# Antibody Fv variants against a bacterial DUF2750 domain-containing protein

Target, a bacterial DUF2750 domain-containing protein: MKKQNIQNSSYLQRERNFLSTITSEDTFQVIIGNDGSSTLLLWQDEYYMESYLNSCKTPIRLNKVDTVYFLKWMKENHQEMNYAIHPAFGQESPKLSTKELSEKIIEKMESDGDFYDTLRANNLL

Starting Fv (chains H: and L:, each numbered sequentially; target residues carry no prefix): VH: EVQLVQSGAEVKKPGSSVKVSCKASGGSVRDLIISWVRQAPGQGLEWMGGIIFSYGTANYAQKFQGRVTITADESTSTAYMELSSLRSEDTAVYYCARSTLNNSYVLGSWGQGTLVTVSS VL: NFMLTQPHSVSESPGKTVTISCTRSSGNINSGNFYWYQQRPGSAPTTVIYRGTYRASGVPDRFSGSIDSSSNSASLTISGLKTEDEADYYCQSYDKSLNTFVFGGGTKLTVL

All structures and shifts in binding were computed predictions, and none was checked by experiment.

## 1. H:L101I and H:S104G

In CDR-H3, H:Leu101 lay against Phe28 and Phe115 and shared a backbone hydrogen bond with the latter, while H:Ser104 hydrogen-bonded to Asp114 and Thr118. Changing them to isoleucine and glycine reduced predicted binding relative to the start. The design could not be placed reliably. Isoleucine's branching may have fitted poorly, or glycine may have loosened the loop.

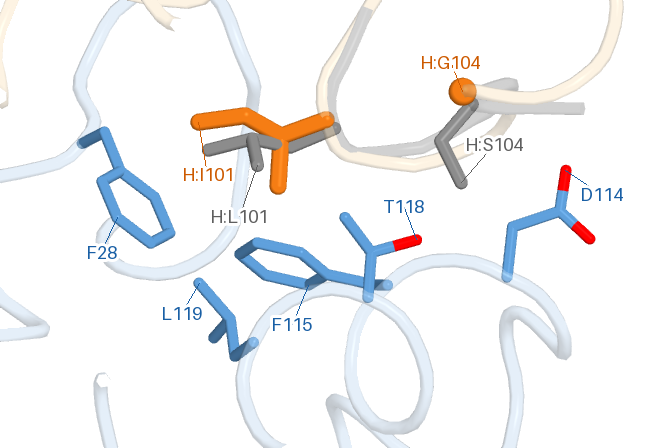
H:L101I and H:S104G overlaid on the earlier pose near Phe28, Phe115 and Thr118, with old side chains gray, new ones orange and target residues blue. The close-ups each come from a single predicted structure, whose polar contacts are dashed; the description keeps to bonds found in a majority of the models.

## 2. H:N59S and H:S104T

H:Asn59 in CDR-H2, hydrogen-bonded to Asn122, became serine, and H:Ser104, beside Thr118, became threonine. Predicted affinity was lower than for the start. No dependable pose emerged; serine may have been too short to reach Asn122.

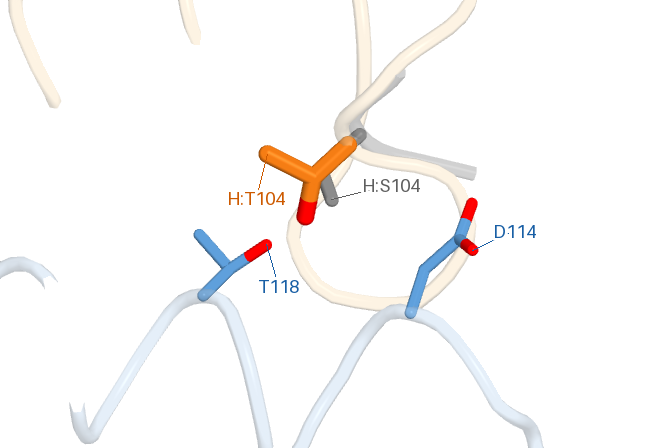
H:S104T overlaid on the earlier pose beside Asp114 and Thr118.

## 3. H:R30Y and L:K96D

H:Arg30 in CDR-H1 rested on Phe28, and L:Lys96 in CDR-L3 formed a salt bridge with Asp117. With tyrosine and aspartate there, predicted binding was reduced. The pose was uncertain, but an acid facing Asp117 probably turned attraction into repulsion.

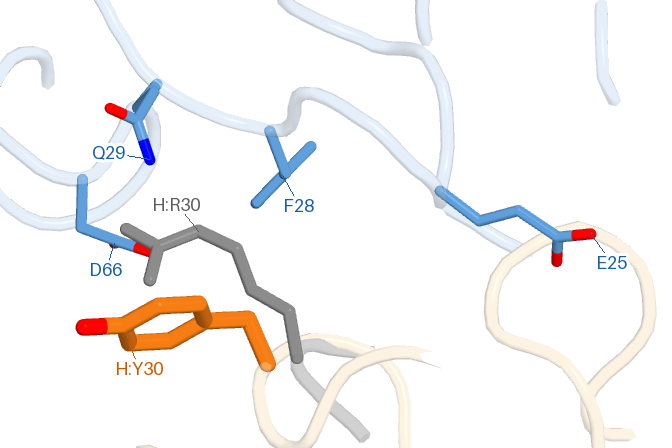
H:R30Y overlaid on the earlier pose near Phe28, Gln29 and Asp66.

## 4. H:R30Q and H:N102K

Glutamine replaced H:Arg30 at Phe28, and lysine replaced H:Asn102, a CDR-H3 residue that only grazed the surface around Glu25 and Asp112. Predicted affinity was higher, making this the best design so far.

H:Gln30 touched Gln29. H:Lys102 formed a salt bridge with Asp112, lay along Glu25 and Phe115, and made a backbone hydrogen bond with Asp114. Neighboring H:Leu101 also reached Leu119. A long, positive side chain likely suited this acidic patch, though neither change was tested alone.

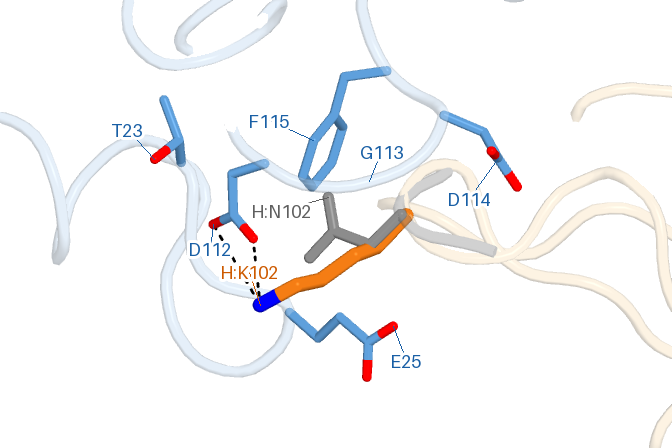
H:N102K among Glu25, Asp112, Asp114 and Phe115.

## 5. H:D31G and H:N103W

H:Asp31 in CDR-H1 sat against the similarly charged Glu25, while H:Asn103 in CDR-H3 brushed Glu25 and Asp114. Glycine and tryptophan in their places improved predicted binding, and both were carried forward.

H:Gly31 made no lasting contact, and H:Trp103 settled against Gly113. Relief of charge repulsion may have helped, as may laying a broad ring over the backbone that a glycine leaves exposed.

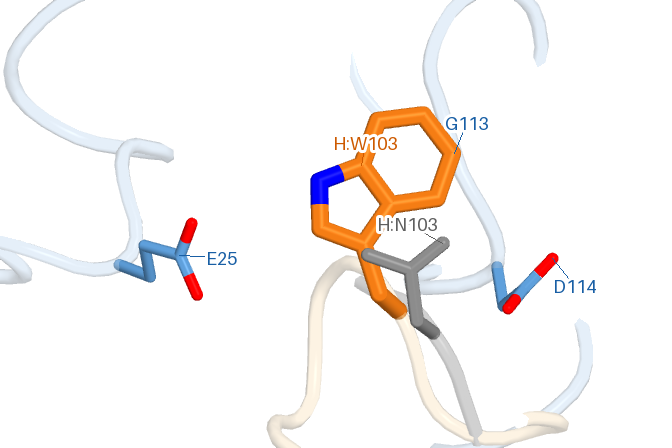
H:N103W near Glu25, Gly113 and Asp114.

## 6. H:S104T and H:Y105L

Threonine replaced H:Ser104 at Asp114 and Thr118, and leucine replaced H:Tyr105, which leaned on Asp114 and made a backbone hydrogen bond to it. Predicted affinity was far lower than for the best design so far. Without a trustworthy pose, loss of the aromatic ring was only a possible cause.

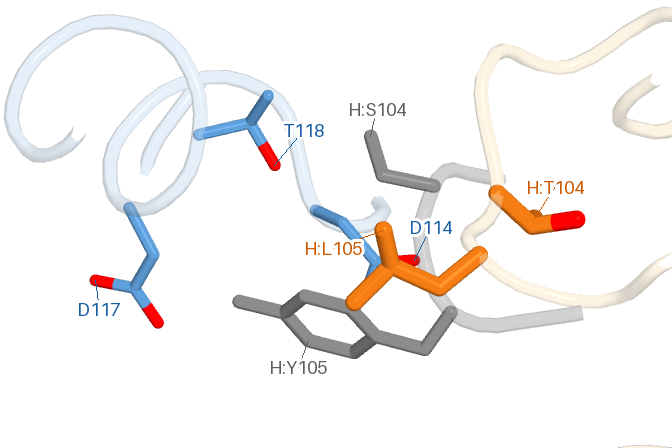
H:S104T and H:Y105L overlaid on the earlier pose near Asp114, Asp117 and Thr118.

## 7. H:G31I and L:N99R

H:Gly31, which lacked a stable partner, became isoleucine. L:Asn99 in CDR-L3, hydrogen-bonded to the Ala121 backbone, became arginine. Predicted binding improved, and this became the best design so far.

H:Ile31 contacted Glu25 and Phe28, plausibly filling space without restoring the negative charge. L:Arg99 kept the hydrogen bond and also lay against Ala121. Either added contact could have contributed.

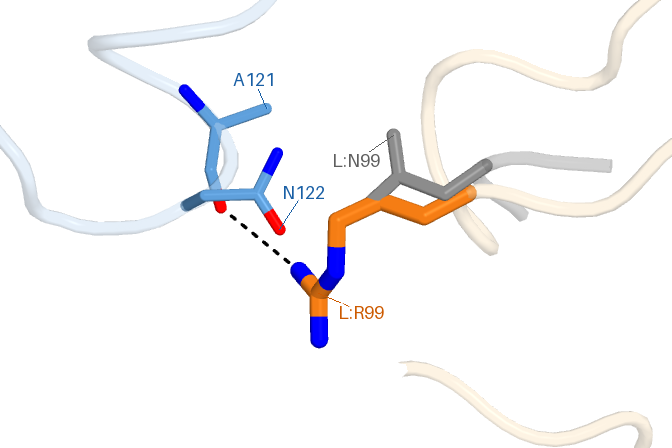
L:N99R beside Ala121 and Asn122.

## 8. H:K102L and H:S104D

Leucine replaced H:Lys102, the salt-bridge partner of Asp112, and aspartate replaced H:Ser104 next to Asp114 and Thr118. Predicted binding was sharply reduced. No reliable complex was modelled, but removing a positive charge and adding a negative one probably suited this acidic stretch poorly.

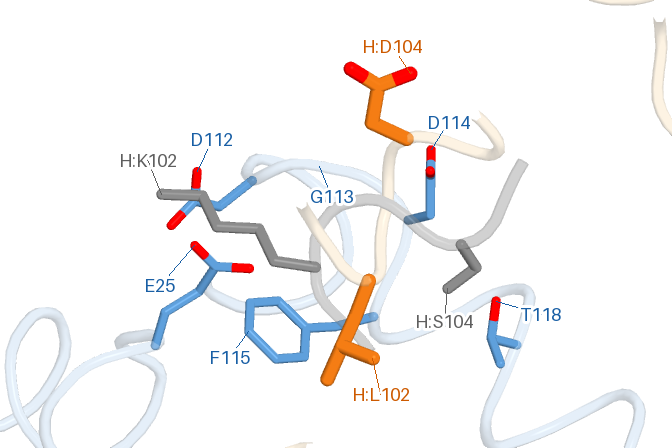
H:K102L and H:S104D overlaid on the earlier pose near Asp112, Asp114 and Thr118.

## 9. H:Y55R and H:S104G

H:Tyr55 in CDR-H2 hydrogen-bonded to Asp66 and nestled against Val68, Tyr69 and Leu124, while H:Ser104 held Asp114 and Thr118. Arginine and glycine gave much lower predicted affinity. The placement was unresolved; arginine may have matched the largely hydrophobic site badly, and glycine had no hydroxyl to offer Thr118.

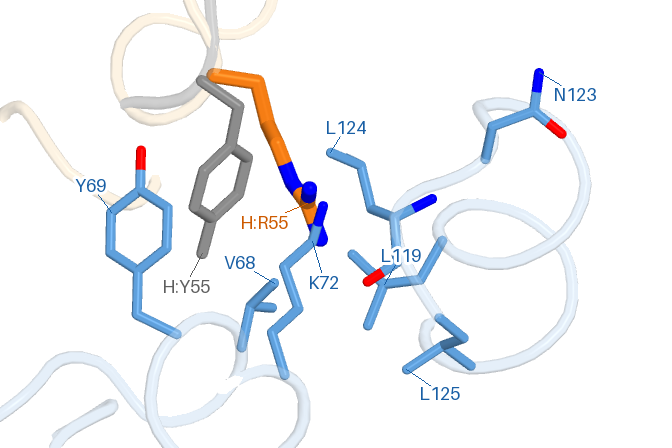
H:Y55R overlaid on the earlier pose near Val68, Tyr69 and Leu124.

## 10. H:K102D and H:W103Y

H:Lys102, paired with Asp112, became aspartate, and H:Trp103, against Gly113, became tyrosine. Predicted affinity was far lower, with no convincing pose. Reversing the charge near Glu25 and Asp112 seemed the likelier cause.

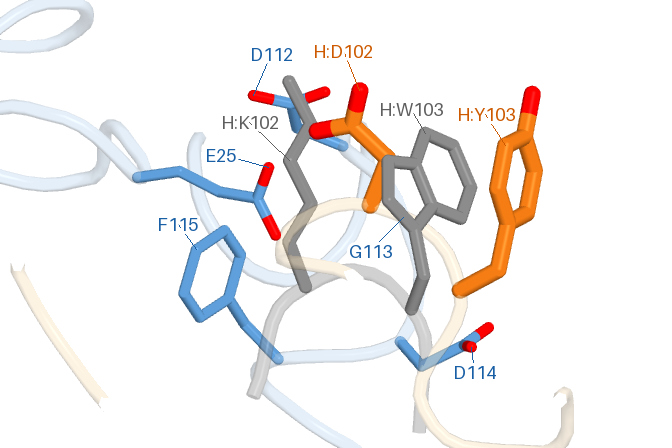
H:K102D and H:W103Y overlaid on the earlier pose near Glu25, Asp112 and Gly113.

## 11. H:W103Y and H:S104T

Tyrosine replaced H:Trp103 at Gly113, and threonine replaced H:Ser104 at Asp114 and Thr118. Predicted binding was essentially unchanged, and neither change was kept.

H:Tyr103 touched Glu25, while H:Thr104 preserved both hydrogen bonds. Retaining a ring and a hydroxyl apparently sufficed. This suggested that the partner changes H:N59S, H:Y105L and H:K102D drove the losses in designs 2, 6 and 10.

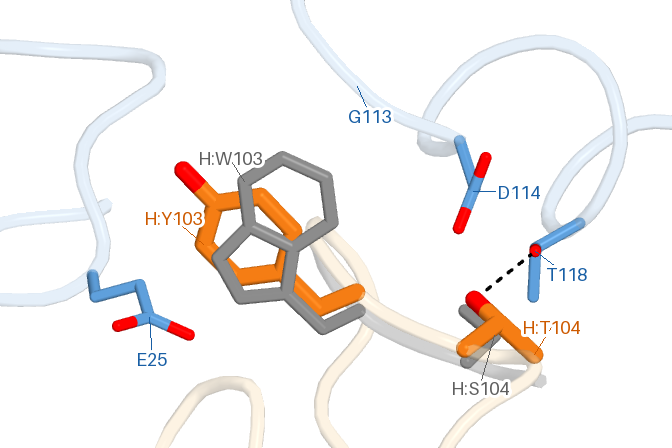
H:W103Y and H:S104T near Glu25, Gly113, Asp114 and Thr118.

## 12. H:I52L and H:S104N

H:Ile52 in CDR-H2, touching Asn122, became leucine, and H:Ser104, bonded to Asp114 and Thr118, became asparagine. The design had lower predicted affinity.

H:Leu52 still met Asn122, but H:Asn104 lacked the hydrogen bond to Thr118, and H:Gln30 lost those it had by then formed with Phe28 and Asp66. These losses apparently outweighed new hydrogen bonds from H:Leu101 to Thr118 and L:Arg99 to Asn122.

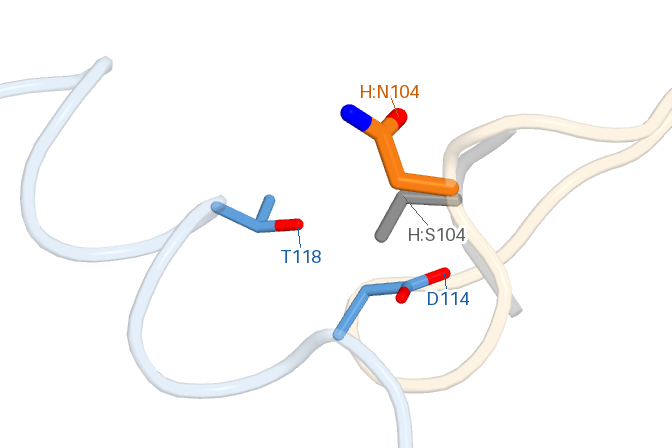
H:S104N beside Asp114 and Thr118.

## 13. L:R51K and L:R99Y

L:Arg51 in CDR-L2 formed a salt bridge with Asp114, and L:Arg99 bonded to the Ala121 backbone. Lysine and tyrosine left predicted binding about unchanged and were not adopted.

L:Lys51 kept the bridge, and L:Tyr99 touched Ala121 without the hydrogen bond, suggesting that this bond was dispensable.

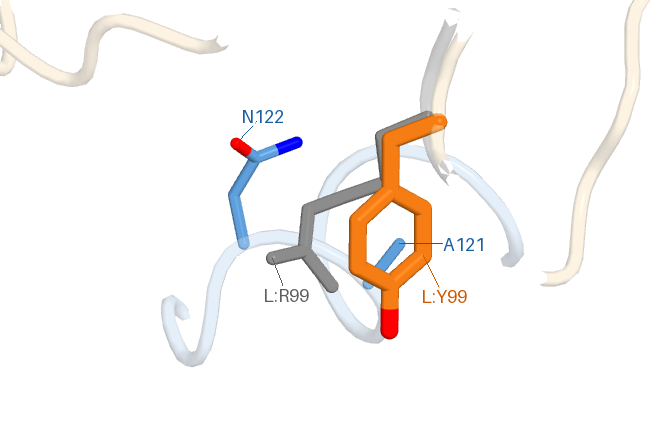
L:R99Y beside Ala121 and Asn122.

## 14. H:Y55M and H:Y105N

Methionine replaced H:Tyr55 among Asp66, Val68, Tyr69 and Leu124, and asparagine replaced H:Tyr105 at Asp114. Predicted binding was greatly reduced.

H:Met55 reached only Leu124, and H:Gln30 lost its hold on Phe28 and Asp66. H:Asn105 still touched Asp114, with a backbone hydrogen bond, and H:Leu101 and H:Lys102 gained contacts. The poorly filled site around H:Met55 was therefore the likelier cause, though both rings may have mattered.

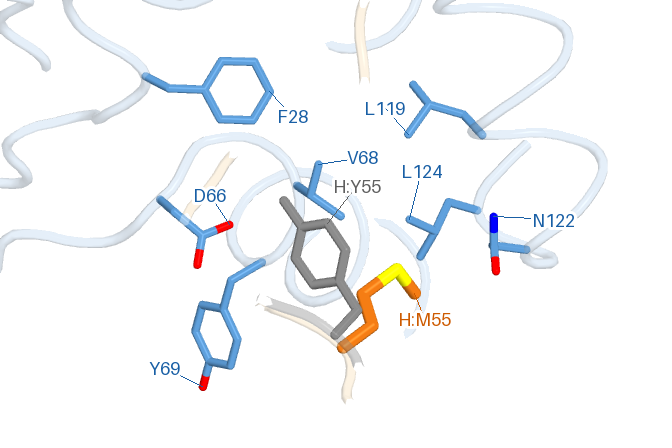
H:Y55M near Asp66, Val68, Tyr69 and Leu124.

## What the predictions favored

Design 7 ranked best, with far higher predicted affinity than the start and a moderately confident modelled interface. It carried H:R30Q, H:D31I, H:N102K, H:N103W and L:N99R.

Final sequence: VH: EVQLVQSGAEVKKPGSSVKVSCKASGGSVQILIISWVRQAPGQGLEWMGGIIFSYGTANYAQKFQGRVTITADESTSTAYMELSSLRSEDTAVYYCARSTLKWSYVLGSWGQGTLVTVSS VL: NFMLTQPHSVSESPGKTVTISCTRSSGNINSGNFYWYQQRPGSAPTTVIYRGTYRASGVPDRFSGSIDSSSNSASLTISGLKTEDEADYYCQSYDKSLRTFVFGGGTKLTVL

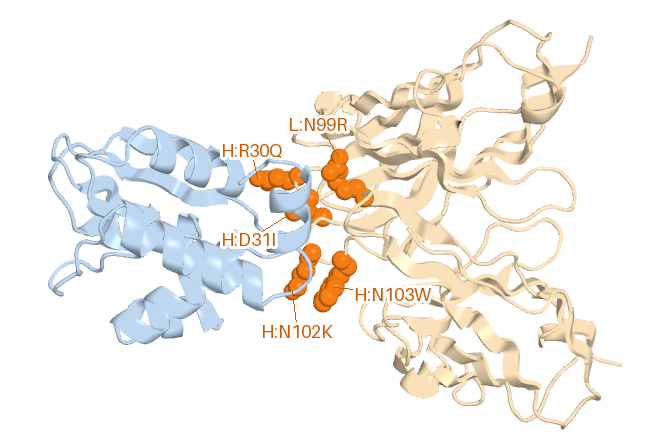
The final complex, with the target pale blue, the binder pale orange and side chains differing from the start as orange spheres.

Because changes came in pairs, preferences at single positions were inferred. In CDR-H3, the predictions favored hydrophobic H:Leu101 against Phe28, Phe115 and Leu119, positive H:Lys102 at Asp112, aromatic rings at H:103 and H:105, and a small hydroxyl side chain at H:104 for Thr118. Around that loop, they favored H:Tyr55 spanning Asp66 and its hydrophobic neighbors, H:Asn59 at Asn122, uncharged H:Gln30 and H:Ile31 near Phe28, and positive residues at L:51 and L:96 facing Asp114 and Asp117. L:99 tolerated arginine or tyrosine.

They disfavored acids facing Glu25, Asp112, Asp114 or Asp117, nonaromatic replacements for H:Tyr55 and H:Tyr105, and loss of the hydroxyl at H:104.